Substitutions in a nanobody modelled against a DUF2845 domain-containing protein

A lysine stands out on the target, a DUF2845 domain-containing protein from Betaproteobacteria. It shares a helical face with a glutamate, a phenylalanine and a methionine, placing opposite charges beside a hydrophobic patch. The binder is a nanobody (VHH) of 114 residues. Every structure and every change in binding described here comes from computation, and none has been checked by measurement.

Target sequence: MKTLCLIALFCSSTMAFADSMRCEQSLVSTGDPLFMAQEKCGPPSDKREYSVPATYTNRHGKTVVDPNKRAAEHQVWTYNFGPNRLMVRINAINNKIEQIETLGYGK

Starting nanobody: QVQLQESGGGLVQAGGSLRLSCAASGSTPGIKYMGWYRQAPGKQREFVAISHGRRTEVAGSVKGRFTISRDNAKNTVYLQMNSLEPEDTAVYYCNVLILGREYWGQGTQVTVSA

Residues are numbered sequentially along each chain, without an antibody numbering scheme. The target's helical face comprises F35, M36, E39 and K40, and is flanked by loop residues D32 and P33 and a strand carrying Q25, S26 and L27. In the starting model, the nanobody's Y33, I50, H52 and E57 cover the hydrophobic patch, its framework residues Y37 and F47 meet the loop, and its CDR3 reaches the strand and K40. Each candidate is built on the best design so far, called the incumbent, and compared with it.

The predicted outcome of L97Y is a gain in binding to the target. Leucine at this CDR3 position lies against the target's E39 and K40, and tyrosine keeps the same partners. The broader ring plausibly covers more of the hydrocarbon portions of these long side chains, while its hydroxyl suits their polar surroundings. This candidate becomes the incumbent.

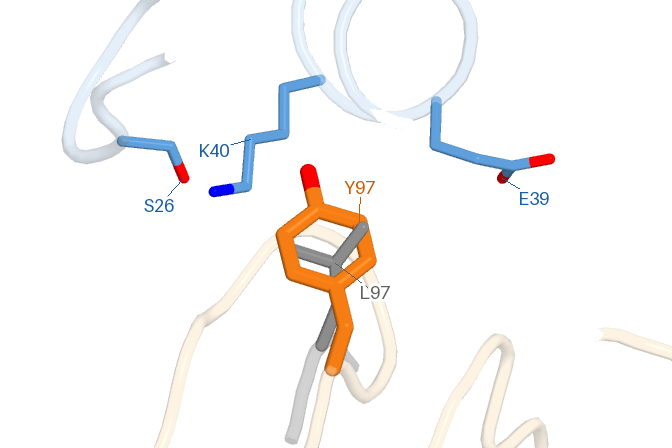
L97Y is shown near target residues S26, E39 and K40, with the old side chain in gray, the new one in orange and the target's residues in blue. In every panel, a dashed line is a polar contact in that particular model; a bond that most other predictions lack is treated as absent in the text.

After H52L, R55F and E102D together, the binder is predicted to hold the target far more loosely than the incumbent does. In the incumbent, H52 of CDR2 touches the target's F35 and E39 and hydrogen-bonds to the latter, R55 of the same loop has no consistent partner, and E102 of CDR3 forms a salt bridge with K40. The candidate cannot be placed reliably on the target, so its contacts are unknown. No one substitution can be blamed from this result, and all three are set aside.

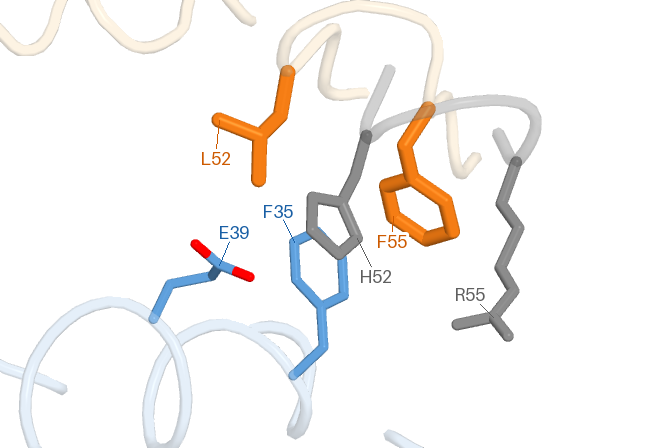
H52L and R55F are shown with target residues F35 and E39.

Set against the incumbent, Y33L gives inferior predicted binding. This CDR1 tyrosine rests on the target's F35 and M36 and hydrogen-bonds to K40. Leucine touches M36, E39 and K40, but leaves F35 and cannot form the side-chain hydrogen bond. The binder's Y37 also loses M36, and Y97 trades E39 for S26. The tyrosine's ability to span the hydrophobic patch and the lysine appears useful in this background, and it is retained.

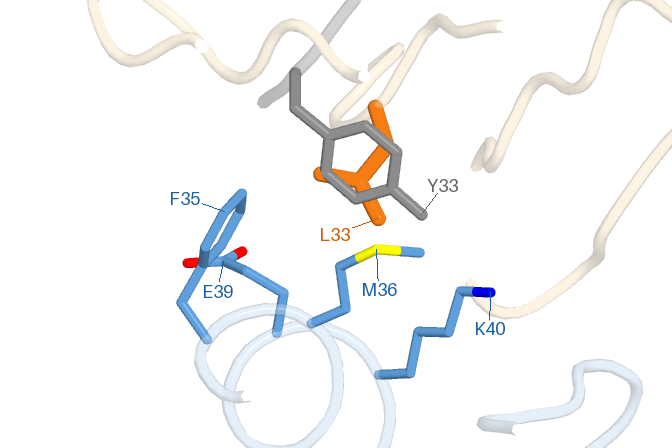
Y33L is shown with target residues F35, M36, E39 and K40.

The G100R variant is predicted to engage the target more strongly than the incumbent does. Both glycine and arginine at this CDR3 position only graze the target's S26, so direct contacts do not explain the gain. Arginine may restrict a flexible loop or add favorable charge near the acidic residues of the site, though neither effect is demonstrated. G100R is carried forward with L97Y.

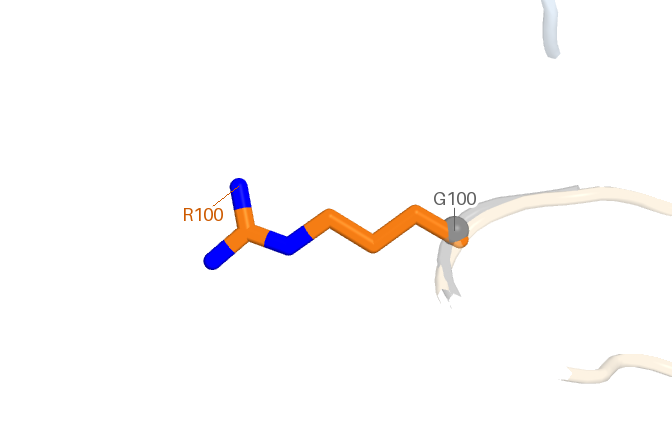
G100R is shown with no target residue close enough to be drawn.

For Y33E, N95Y and Y97T combined, the computed outcome is strongly negative for binding. The candidate removes the tyrosine lying over the target's F35 and M36 and the one lying over E39 and K40. It also enlarges the binder's N95, a CDR3 residue that only brushes M36. No dependable bound arrangement emerges. Losing both rings and putting a charge beside the hydrophobic patch could each be costly, but their effects cannot be separated. The incumbent stands.

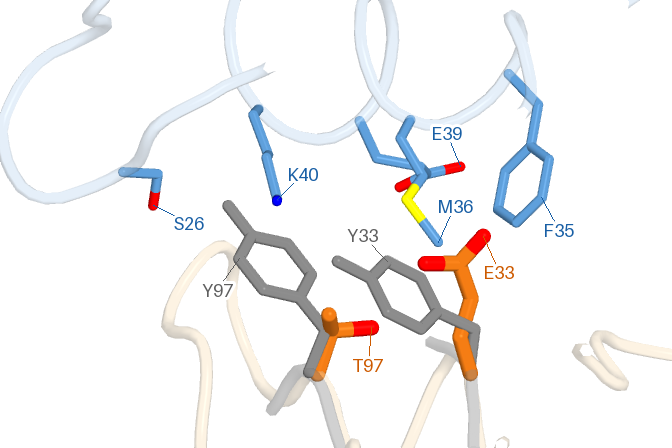
Y33E and Y97T are shown with target residues S26, F35, M36, E39 and K40, with the variant laid onto the earlier design's pose.

Predicted binding is severely impaired by H52L alone. Histidine lies against the target's F35 and hydrogen-bonds to E39, whereas leucine touches both but offers the carboxylate no polar partner. The binder's Y33 also loses F35 and its hydrogen bond to K40, and a new salt bridge from the binder's K32 to E39 does not compensate. Position 52 seems to need a side chain compatible with both an aromatic ring and an acid. H52L is dropped, and its effect could be enough to account for the earlier loss with R55F and E102D.

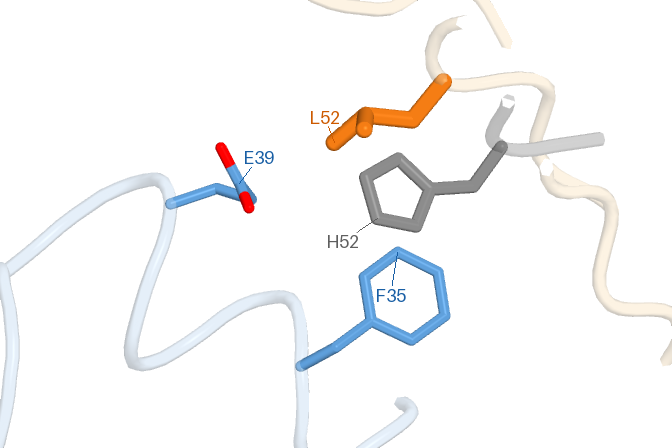
H52L is shown with target residues F35 and E39.

Y33L, now tested in the presence of R100, results in a predicted loss of binding. Leucine here keeps only the target's M36, giving up the tyrosine's contact with F35 and its hydrogen bond to K40. Nearby, H52, R55 and E57 of CDR2 pick up contacts with the target's E39, F35 and P33, respectively, while Y37 and Y97 lose M36 and E39. The rearrangement apparently fails to replace what tyrosine supplies, and the incumbent is unchanged.

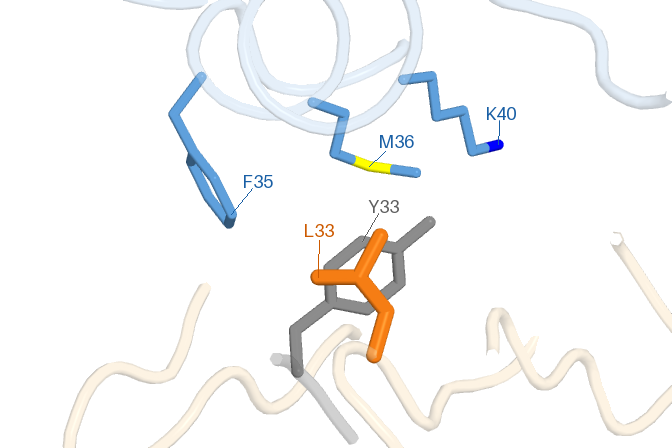
Y33L is shown with target residues F35, M36 and K40.

With E102G, the binder's modelled hold on the target is far looser than the incumbent's. Glycine removes the CDR3 carboxylate that pairs with the target's K40, and the candidate has no reliably defined position on the target. Because the substitution is made alone, it points to the salt bridge as an anchor of the interface, although added backbone flexibility may contribute to the loss. E102 is kept.

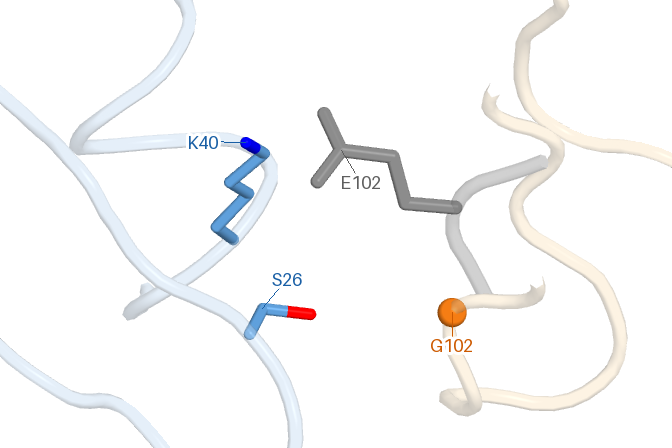
E102G is shown with target residues S26 and K40.

The H52V variant is compared with the incumbent, and its predicted binding is much inferior. Like leucine, valine touches the target's F35 and E39 without replacing the histidine's hydrogen bond. The binder's K32 gains a salt bridge to E39 and a hydrogen bond to its backbone, but Y33, Y37 and Y97 lose F35, M36 and E39, respectively. Aliphatic side chains of two sizes now give the same result, suggesting that the polar ring of histidine matters more than simply filling the space. H52 stays.

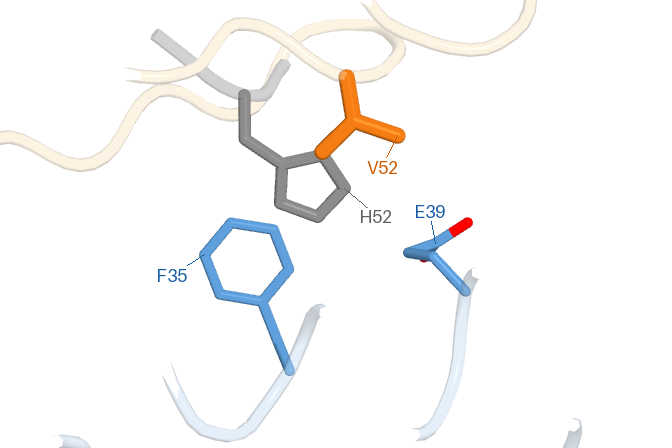
H52V is shown with target residues F35 and E39.

The Y33F variant is expected to engage the target less strongly than the incumbent does. Phenylalanine keeps the ring and touches the target's M36 and K40, but loses F35 and the hydrogen bond to K40. The binder's Y37 and Y97 again lose M36 and E39. Since only the hydroxyl is removed, this comparison suggests that it contributes in the current background, perhaps by positioning the ring as well as by bonding to the lysine. The substitution is not adopted.

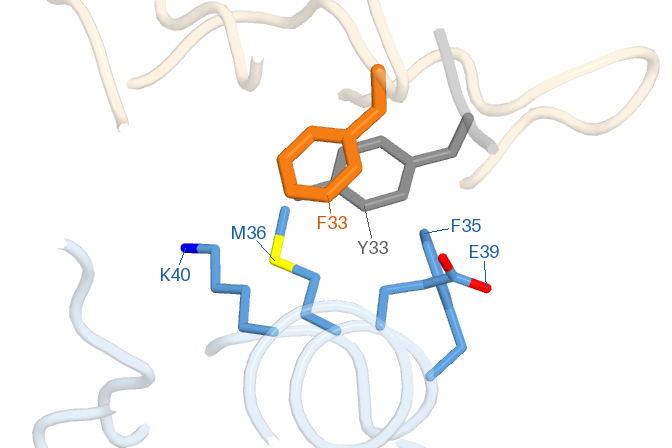
Y33F is shown with target residues F35, M36, E39 and K40.

The computed effect of Y97S on binding is sharply negative. Tyrosine covers the target's E39 and K40, whereas the short serine makes no lasting contact with the target. The binder's Y33 also loses F35 and its hydrogen bond to K40. Together with the earlier advantage of tyrosine over leucine, this suggests that position 97 needs bulk and reach, which a hydroxyl alone cannot provide. Y97 remains in place.

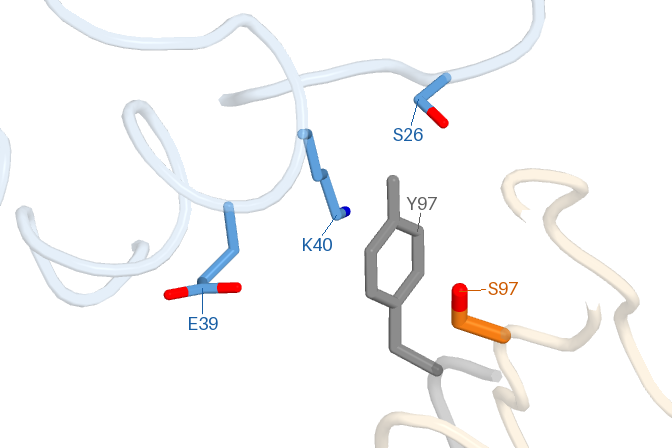
Y97S is shown with target residues S26, E39 and K40.

With Y33L, E57V and E102D together, predicted binding is improved. Leucine at position 33 touches both F35 and M36 of the target, though the hydrogen bond to K40 is gone. In CDR2, position 57 shifts from F35 to the target's P33, a nonpolar partner suited to valine. D102 preserves the salt bridge with K40 and also meets the target's strand, lying against S26, hydrogen-bonding to the backbone of L27 and pairing backbone to backbone with Q25. Elsewhere, R55 gains F35 and Y97 moves from E39 to S26.

The shorter acid may draw CDR3 closer to the strand, but neither E57V nor E102D is tested alone, so the gain belongs to the combination. Y33L, unfavorable by itself, is evidently acceptable with these partners. All three substitutions enter the incumbent.

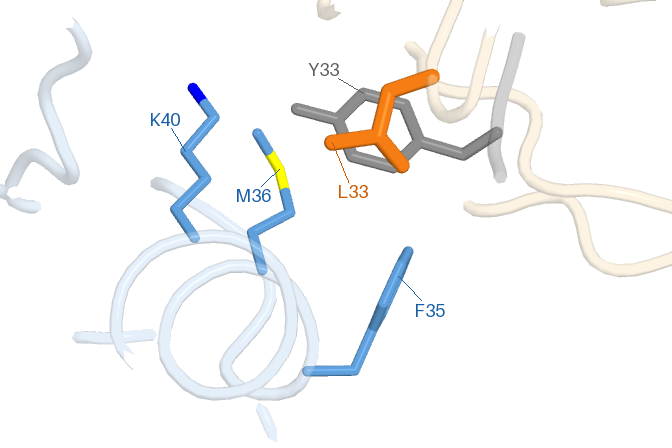
Y33L is shown with target residues F35, M36 and K40.

D102W leads to a large predicted loss of binding. Aspartate links CDR3 to the target's K40 and to the strand from Q25 to L27. Tryptophan has no negative charge and is much larger, and the candidate yields no trustworthy complex. With both glycine and tryptophan faring badly here, the shared loss of the acid is the simplest explanation, with crowding a possible further cost. D102 is retained.

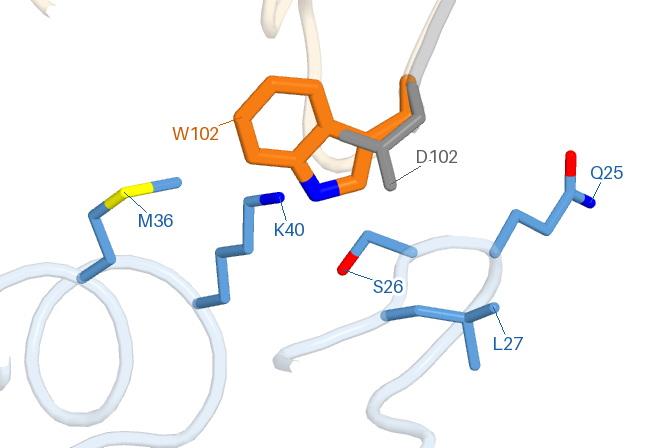
D102W is shown with target residues Q25, S26, L27, M36 and K40, with the variant laid onto the earlier design's pose.

After I98R, the binder is predicted to hold the target more tightly than the incumbent does. Neither isoleucine nor arginine at this CDR3 position makes a persistent contact with the target, leaving the gain unexplained by the interface contacts. An indirect effect on loop shape or overall charge is possible. I98R is carried forward.

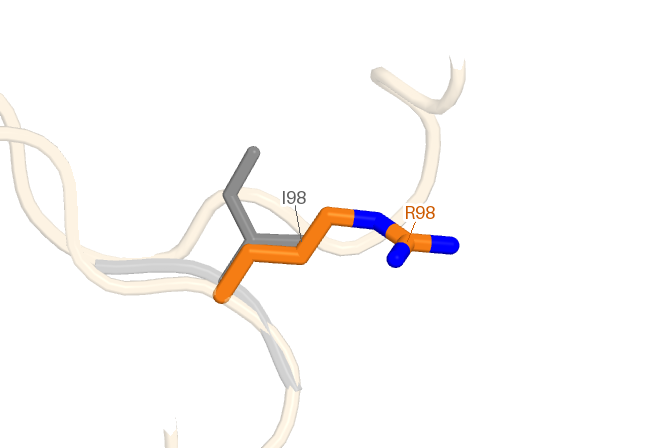
I98R is shown with no target residue close enough to be drawn.

Measured against the incumbent in the model, L33P has far inferior predicted binding. Leucine touches the target's F35 and M36, while proline keeps only M36. The adjacent binder residue, K32, also loses the salt bridge it makes with E39 in the incumbent. Proline constrains the backbone and lacks an amide hydrogen, so it may distort CDR1 as well as cover less of the hydrophobic patch. L33 is kept.

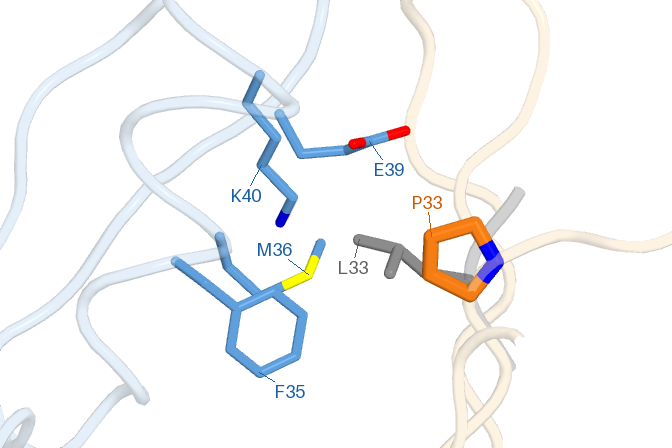
The binder's L33P is shown with target residues F35, M36, E39 and K40.

The V57M variant engages the target less strongly than the incumbent, according to the prediction. Both side chains touch the target's P33, but with methionine the binder's L33 loses its contact with F35. The longer, more flexible side chain may disturb the fit around the hydrophobic patch, which the compact valine accommodates. V57 stays.

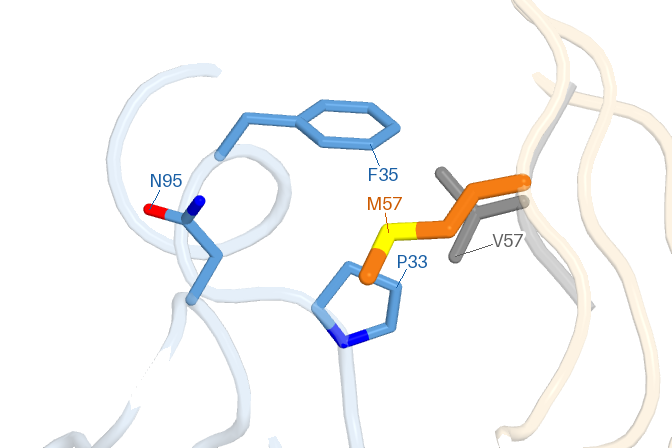
V57M is shown with the target's P33, F35 and N95.

For R55Q, the computed outcome is essentially flat for binding. Arginine at this CDR2 position rests against the target's F35, and glutamine makes only glancing contact with it. Neither that contact nor the positive charge appears to contribute much. The incumbent keeps R55.

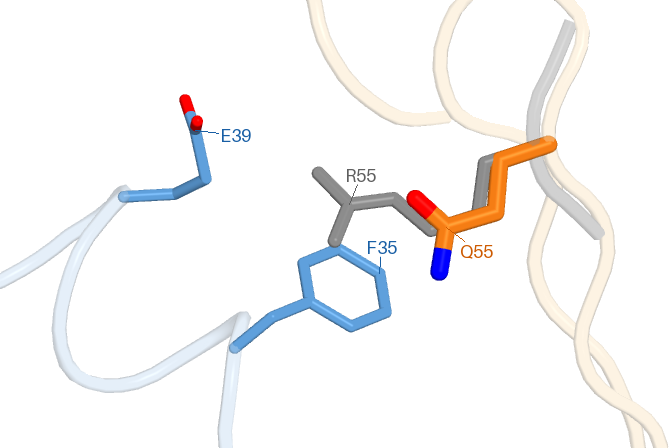
R55Q is shown with target residues F35 and E39.

The best design overall carries Y33L, E57V, L97Y, I98R, G100R and E102D. Its predicted binding is far better than that of the starting nanobody, and its interface is modelled with confidence.

Final nanobody: QVQLQESGGGLVQAGGSLRLSCAASGSTPGIKLMGWYRQAPGKQREFVAISHGRRTVVAGSVKGRFTISRDNAKNTVYLQMNSLEPEDTAVYYCNVYRLRRDYWGQGTQVTVSA

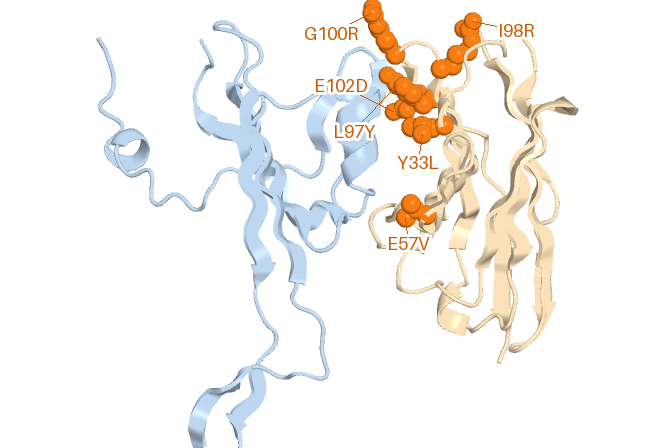
The whole final complex is shown with the target in pale blue, the binder in pale orange and the side chains that differ from the start as orange spheres.

The predictions favor a binder with an acid at position 102 to pair with the target's K40, preferably aspartate in the final combination, where it also meets the strand from Q25 to L27. They favor a large ring at position 97, where tyrosine lies against S26 and K40, and histidine at position 52, between F35 and E39. The hydrophobic patch of F35 and M36 is covered by the binder's L33 and I50, with a compact valine at position 57 against the target's P33. Leucine at position 33 is favored only in the company of V57 and D102, and tyrosine fares better without them.

Around this core, the binder's K32 pairs with E39, and its framework residues Y37, F47 and Q44 meet the target's D32, P33 and D19, although these positions were not varied. Arginine is favored at positions 98 and 100 for uncertain reasons, with R100 lying against E24 and pairing with the backbone of Q25 in the final model. Position 55 tolerates glutamine. The predictions weigh against removing the acid at 102, an aliphatic residue at 52, a small residue at 97, proline at 33 and methionine at 57.